Changing a minibinder for a MarR family regulator

The target is a MarR family winged helix-turn-helix transcriptional regulator from Rhodobacterales.

Target sequence: MTKRQEELVALIREIRNGFNRLKSVAEILHSDLEINPSMRAVLQALVIRAPQTVPEIAKAKGVSRQHVQKNMNALLEKRLIQAQGNPDHKRSGLYLPTPAGKKLFAEIQTREEAPMAELAEALATYDVAASVHLLARLNETIETMMEKGI

Starting binder sequence: SEEELEEALDVIQFGSLLFRALMARVYELEAEGSEEAAEARRYARSFGEYFIKYALSKGFTLEAFLEEARKYLSDDDLEALREIYEGIRRRAGL

In silico complex, binder last:
């Protein structure tokens, strides 16, 4: 295995470790909200930019359309999002947050302030933007590999 | 179930380490007389409230929770959590 390959193995391990730790923080902060991380991710996408379709969110989040649709249905049931008709295509499946959905996401963001402030302080001397760029390139590269039939 | 207990213990470990870091920041800023100390304490209190509520929602009594957190927290940090809990109780009328 090359040195670059060893570095990539270590990077992938740290991504997995980081995900598990962030999941634990979310369990502490959001356990009473009856919204899981998958639903939160879909709600976030719609709060940031609406209206959107299932395929658009699936591509942005790197998950299947079926995964997004499942979480969309859960959010619809809780009235945190709503469907919108597309004037050009009456059955396009456009979605946007409800006022309740926006309020819930604002509450989630408020709860996340303390851990985010600690992370920002602890990482103040690191080039976080460079890491974001690297991870985005990694994700694009993996997506291209999957499209080429791996 | 045993799986749910093990998961809760893992979450309590990570939550304790985060609370420790938040309180360490509070103590440092207070010792420096920094204007930022009040905001840091507000953040630590906010997280501490959710952390306690999480543990209670998983079936821990306060004392069982604090005994688990003692593995990672100083006596000062544990007293801070106890004070936060008493504030929660008074506001809820418990």
């Amino acid at each position: 295995m090359t040195k670059r390959q060893e570095e990539l193995v270590a990077l992938i391990r740290e991504i997995r470790n980081g995900f598990n730790r962030l999941k634990s923080v979310a369990e502490i902060l959001h356990s009473d909200l009856e919204i899981n991380p998958s639903m939160r991710a879909v709600l976030q996408a719609l709060v940031i930019r609406a209206p959107q379709t299932v395929p658009e969110i699936a591509k942005a989040k790197g998950v299947s359309r079926q995964h997004v649709q499942k979480n969309m249905n859960a959010l619809l049931e809780k009235r945190l999002i709503q469907a919108q008709g597309n004037p050009d295509h009456k059955r396009s499946g456009l979605y946007l947050p409800t006022p309740a959905g926006k309020k819930l996401f604002a509450e989630i963001q408020t709860r996340e302030e303390a851990p985010m402030a600690e992370l920002a302080e602890a990482l103040a001397t690191y080039d976080v933007a460079a890491s974001v760029h690297l991870l985005a390139r990694l994700n694009e590269t993996i997506e291209t590999m999957m499209e080429k039939g791996i | 179930s045993e799986e749910e207990l093990e998961e809760a213990l893992d979450v309590i470990q990570f939550g304790s380490l985060l609370f420790r870091a938040l309180m360490a920041r509070v103590y440092e800023l207070e010792a420096e007389g920094s204007e930022e100390a009040a905001e840091a304490r507000r953040y630590a209190r906010s997280f501490g409230e959710y952390f306690i509520k999480y543990a209670l929602s998983k079936g821990f009594t306060l004392e069982a929770f604090l005994e688990e957190a003692r593995k990672y927290l100083s006596d000062d940090d544990l007293e801070a959590l106890r004070e936060i809990y008493e504030g929660i109780r008074r506001r809820a009328g418990l």

All structures and binding effects described here are computed predictions, not measurements.

Problem: Binder F51 rests against target I28. Should F51P go into the affinity-maturation round?

Solution: No; it is predicted to undermine binding severely. The mutant has no reliable placement on the target, probably because proline both removes the ring and disrupts the binder's second helix.

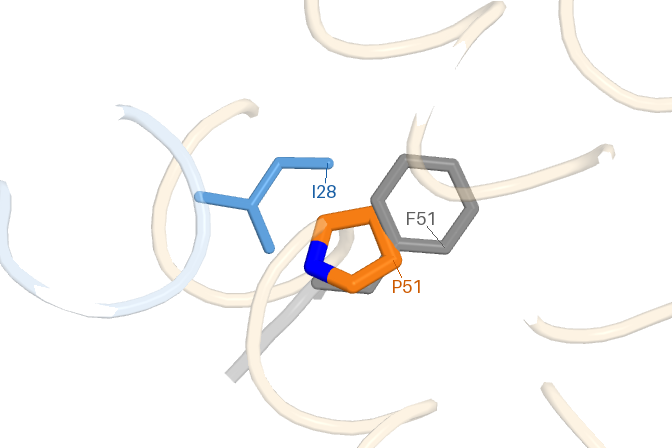
F51P near target I28, overlaid on the earlier pose, with the old side chain gray, the new one orange and the target's residues blue. These views use one predicted model apiece and draw its polar contacts as dashes; the description keeps to bonds found in a majority of the models.

Problem: Binder F47 lies against target I28 and L29. How does binding shift, if at all, with F47I?

Solution: Predicted binding shifts sharply downward, and no dependable bound arrangement emerges. Isoleucine is also hydrophobic, so the ring's size and shape seem to matter.

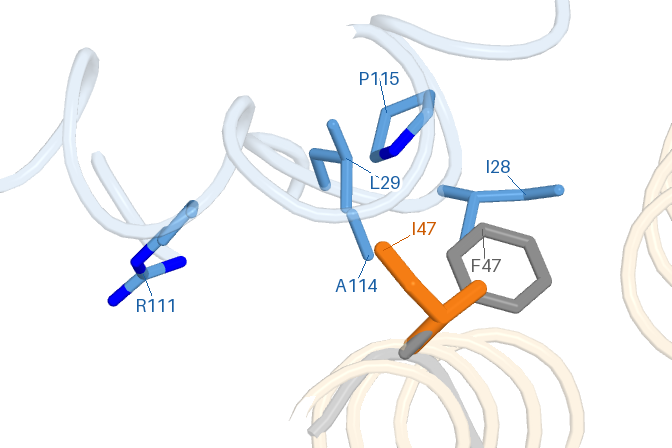
F47I on the earlier pose, near target I28, L29 and P115.

Problem: Binder L18, in the first helix, touches target E118. Is complex formation favoured or disfavoured by L18F?

Solution: Neither; predicted binding is about the same, so the starting design stays. F18 adds target P115, and binder L22 trades target A114 for E118, which binder A21 loses. These shifts may cancel out.

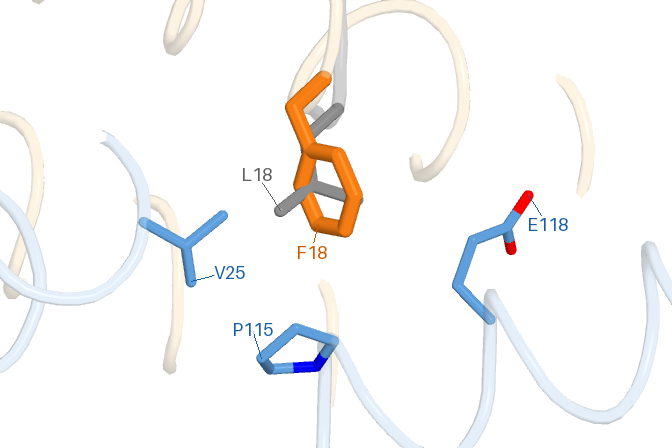
L18F with target V25, P115 and E118.

Problem: Binder V11, in the first helix, sits against target S24 and I28. What's V11Q likely to do to binding?

Solution: Diminish it, the prediction suggests. The mutant's placement is uncertain, but a longer, polar side chain may fit poorly beside target I28.

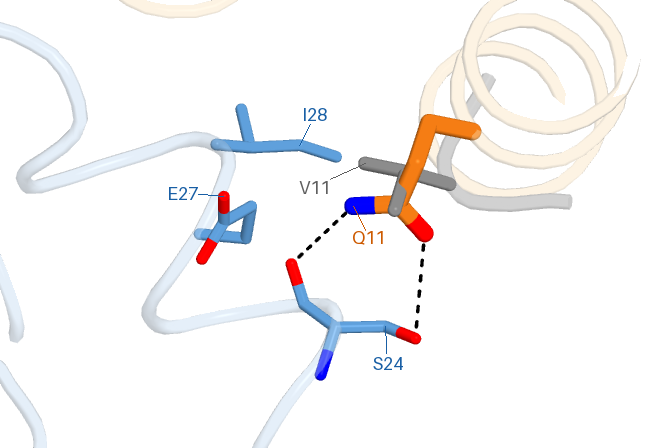
V11Q with target S24, E27 and I28.

Problem: Binder L22, in the first helix, contacts target A114. Should L22M be carried forward?

Solution: Yes; it is predicted to boost binding, making this the best design so far. M22 reaches target P115 and E118 as well as A114, perhaps because its flexible, unbranched chain follows the surface better. Binder E7 also no longer sits close to the like-charged target E27.

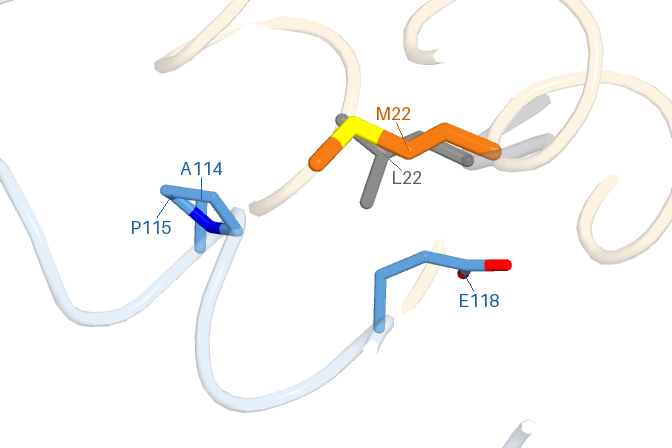
L22M with target A114, P115 and E118.

Problem: Binder F47, in the second helix, covers target I28 and L29. Which way, if any, does F47P move binding?

Solution: Steeply downward in the prediction, with no credible docking. As with isoleucine, losing the ring probably hurts, and proline may also distort the helix.

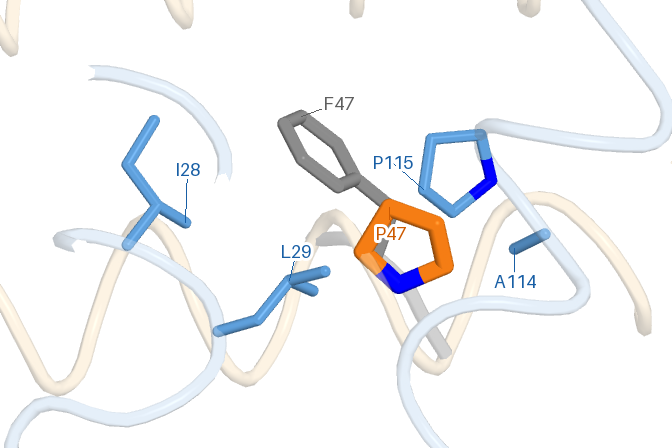
F47P on the earlier pose, near target I28, L29, A114 and P115.

Problem: Binder G15 grazes target I28, and binder L18 touches target E118. Does G15W+L18V favour or disfavour complex formation?

Solution: It strongly disfavours the modelled complex, leaving the contacts uncertain. Tryptophan may not fit where glycine sat, and valine suits helices less well than leucine, but neither change is tested alone.

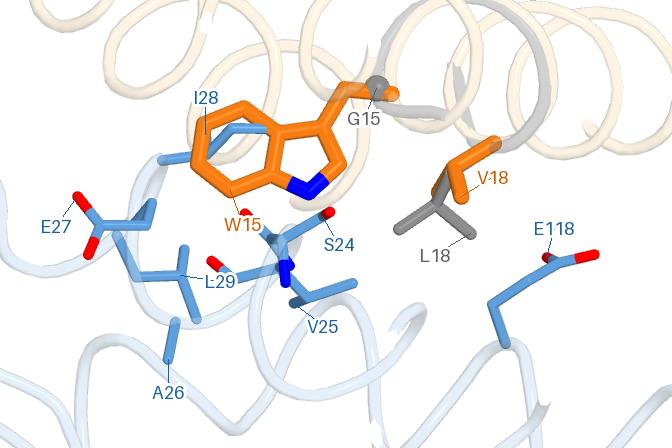
G15W+L18V on the earlier pose, near target S24, V25, I28 and E118.

Problem: Binder G15 lies just within reach of target I28, while binder Y50 meets target I28, L29 and R111. What's G15L+Y50D likely to do to binding?

Solution: It is predicted to diminish it greatly, and no trustworthy complex results. Crowding at position 15 could be responsible, as could replacing a ring with a charge beside hydrophobic residues.

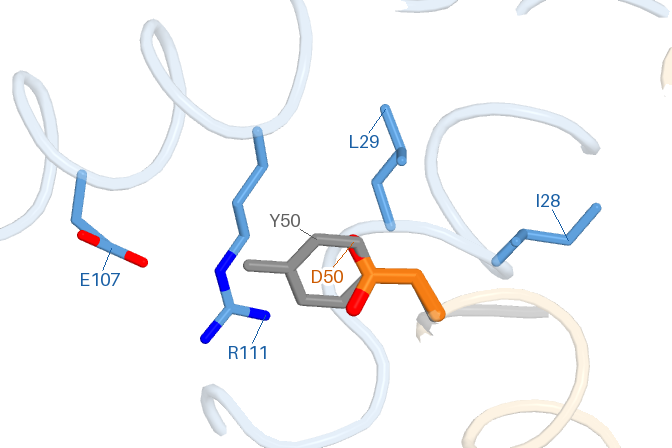
Y50D on the earlier pose, near target I28, L29, E107 and R111.

Problem: Binder Y54, in the second helix, leans on target E27 and I28. Does Y54F belong in the next round?

Solution: Optional; predicted binding is essentially unaffected, and Y54 stays. F54 keeps both contacts, although binder V11 loses target S24. The hydroxyl appears dispensable.

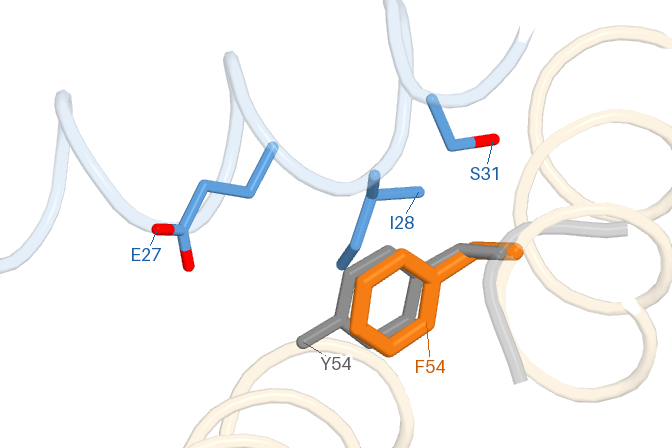
Y54F with target E27, I28 and S31.

Problem: Binder S57, in the second helix, only brushes target S31. Does binding shift with S57R?

Solution: Predicted binding shifts upward, and S57R joins L22M in the best design so far. R57 lies against target loop residues S31 and D32, and binder F14 gains target V25. Arginine's reach probably helps, and its charge may suit the acidic D32.

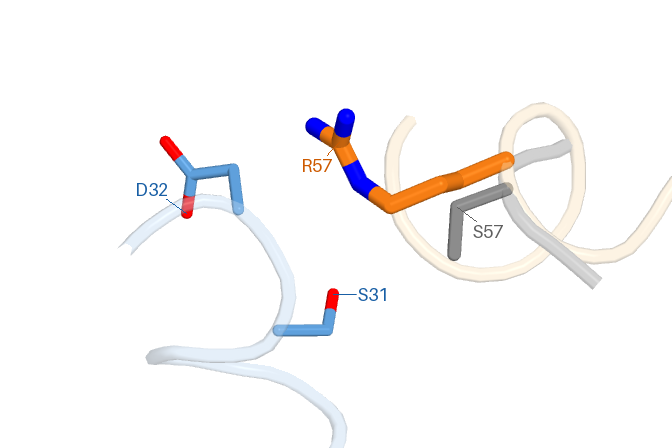
S57R with target S31 and D32.

Problem: Binder V11 and Y54 both touch target E27 and I28, and V11 also meets target S24. Is complex formation favoured or disfavoured by V11R+Y54R?

Solution: Heavily disfavoured, by prediction, and the binder cannot be placed reliably. Despite the nearby acid, two charged side chains may be poor cover for target I28; their separate effects are unknown.

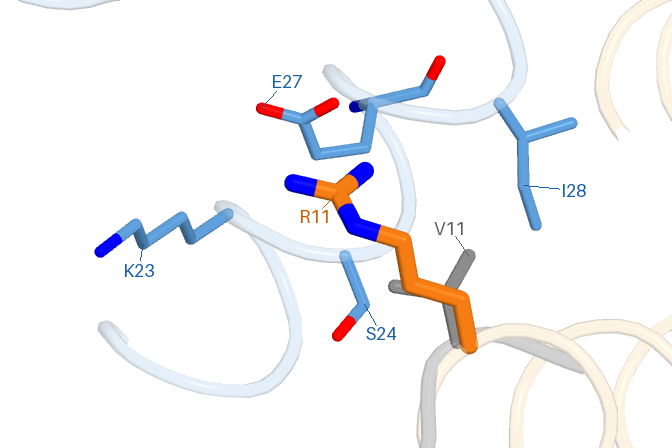
V11R on the earlier pose, near target K23, S24, E27 and I28.

Problem: Binder A21 hardly reaches target E118, while binder R57 contacts target S31 and D32. What's the likely effect of A21V+R57H?

Solution: Weaker predicted binding. V21 now meets target E118 and binder Y54 gains target S31, but H57 only skims S31 and loses D32. The reduced loop contact may outweigh the gains, though neither change is isolated.

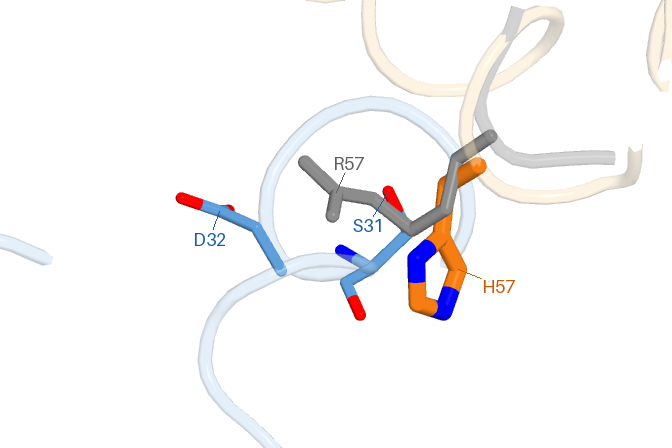
R57H with target S31 and D32.

Problem: Binder Y50 now rests on target L29 and R111. Should Y50K go into affinity maturation?

Solution: No; it is expected to undermine binding. K50 touches target I28, L29 and R111, but its positive charge sits near R111's. Repulsion and loss of the ring are plausible causes.

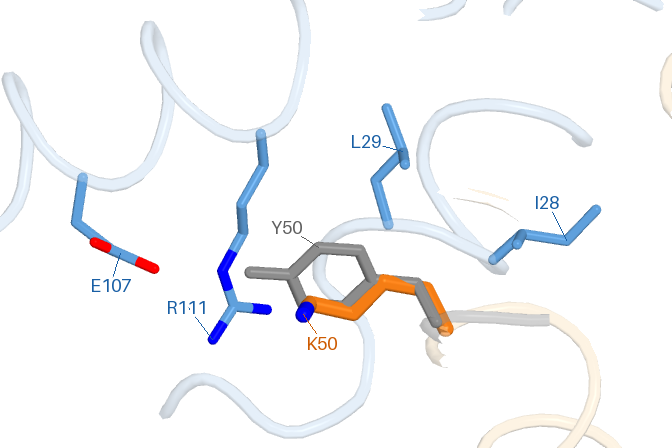
Y50K with target I28, L29, E107 and R111.

Problem: Binder F14, in the first helix, lies across target R21, S24 and V25. How does binding respond, if at all, to F14N?

Solution: Computed binding shifts upward, so F14N enters the best design so far. N14 stays against target S24 and hydrogen-bonds to both R21 and S24. A small amide seems to suit this polar patch better than a ring.

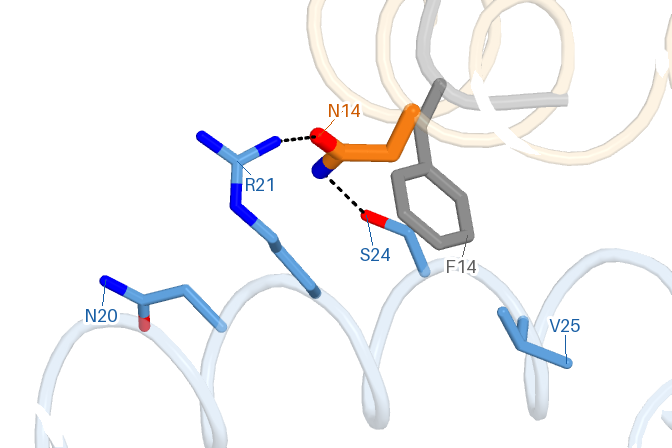
F14N with target N20, R21, S24 and V25.

Problem: Binder M22 contacts target A114 and E118. Is the complex favoured or disfavoured by M22R?

Solution: Strongly disfavoured in the prediction. R22 forms a salt bridge with target E118, but binder R25 loses its packing and salt bridge with target E121, and binder N14 its hydrogen bond to target R21. The new charge pair apparently cannot replace these and methionine's packing.

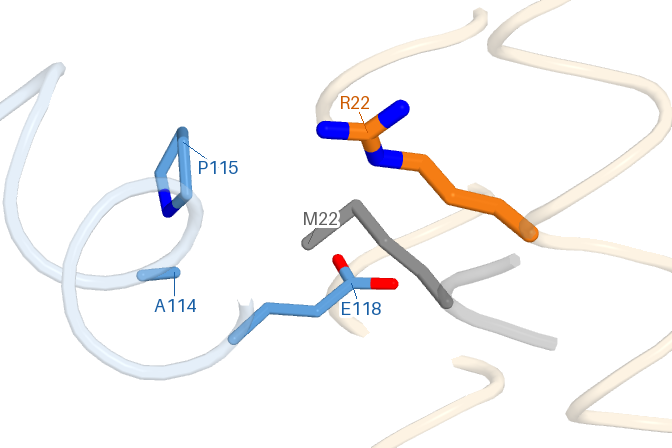
M22R with target A114, P115 and E118.

Problem: Binder D10 grazes target S24, and binder N14 hydrogen-bonds to target R21 and S24. What's D10N+N14F likely to do?

Solution: Diminish binding, as modelled. N10 makes no stable contact, and F14 touches target R21 and S24 without hydrogen bonds. This fits the earlier result at position 14, though D10N may contribute.

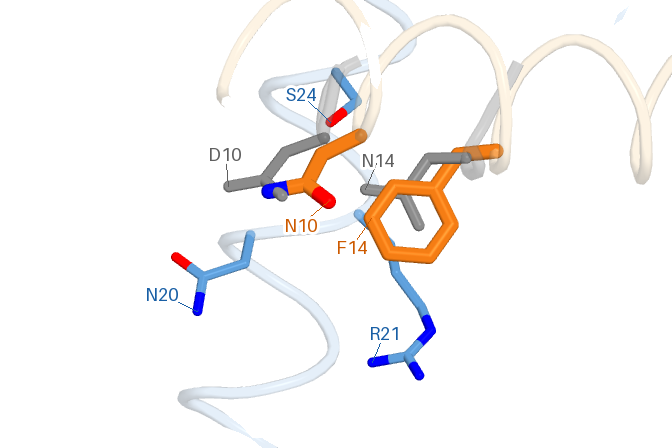
D10N+N14F with target N20, R21 and S24.

Problem: Binder L18 now touches target V25, and binder Y43, in the second helix, covers target E113, A114 and A117. Should L18F+Y43N be carried forward?

Solution: Yes; the pair is predicted to boost binding, and both are kept. F18 spans target V25 and P115, while N43 touches target A114 and E118 and hydrogen-bonds to E118. Binder R25 gains a salt bridge to E118 too. However, binder N14 loses its bond to target R21, binder M22 loses target A114, and binder E36 nears the like-charged target E121. Since L18F was neutral earlier, the bonds around E118 may explain the gain, but Y43N is never tested alone.

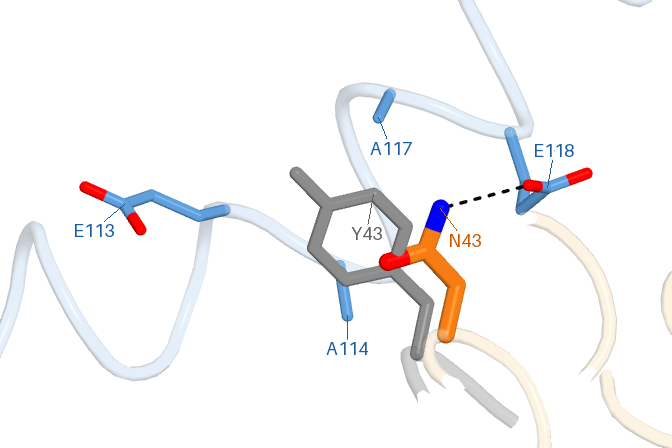
Y43N with target E113, A114, A117 and E118.

The best design overall carries F14N+L18F+L22M+Y43N+S57R. Its interface is confidently modelled, and it is predicted to bind far better than the start.

Final binder sequence: SEEELEEALDVIQNGSLFFRAMMARVYELEAEGSEEAAEARRNARSFGEYFIKYALRKGFTLEAFLEEARKYLSDDDLEALREIYEGIRRRAGL

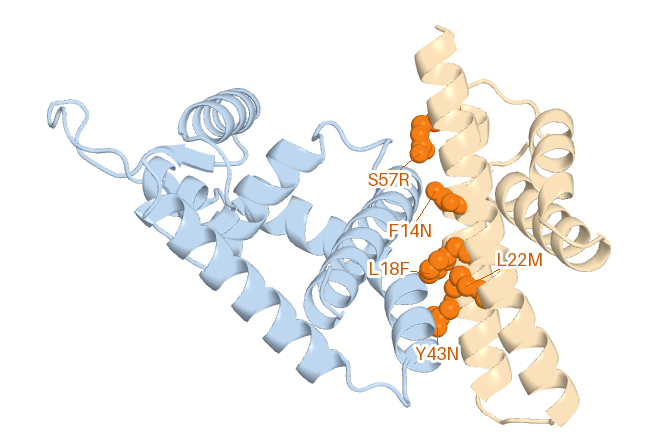
The final complex, with the target pale blue, the binder pale orange and side chains that differ from the start as orange spheres.

Against this target, the predictions favour hydrophobic cover around its I28 and L29, supplied by binder V11 and the rings of F47, Y50, F51 and Y54, with phenylalanine serving equally at 54. Near target P115 and E118, they favour methionine at binder position 22 and accept leucine or phenylalanine at 18. Around this core they prefer polar partners: binder N14 for target S24, binder R25 for target E118 and E121, binder R57 for target S31 and D32, and, alongside F18, binder N43 for target E118.

On the binder, the predictions argue against proline in the second helix, isoleucine at 47, glutamine at 11, lysine at 50 and arginine at 22, even though that arginine makes a salt bridge. They also suggest keeping position 15 small, although larger residues there appear only together with other changes.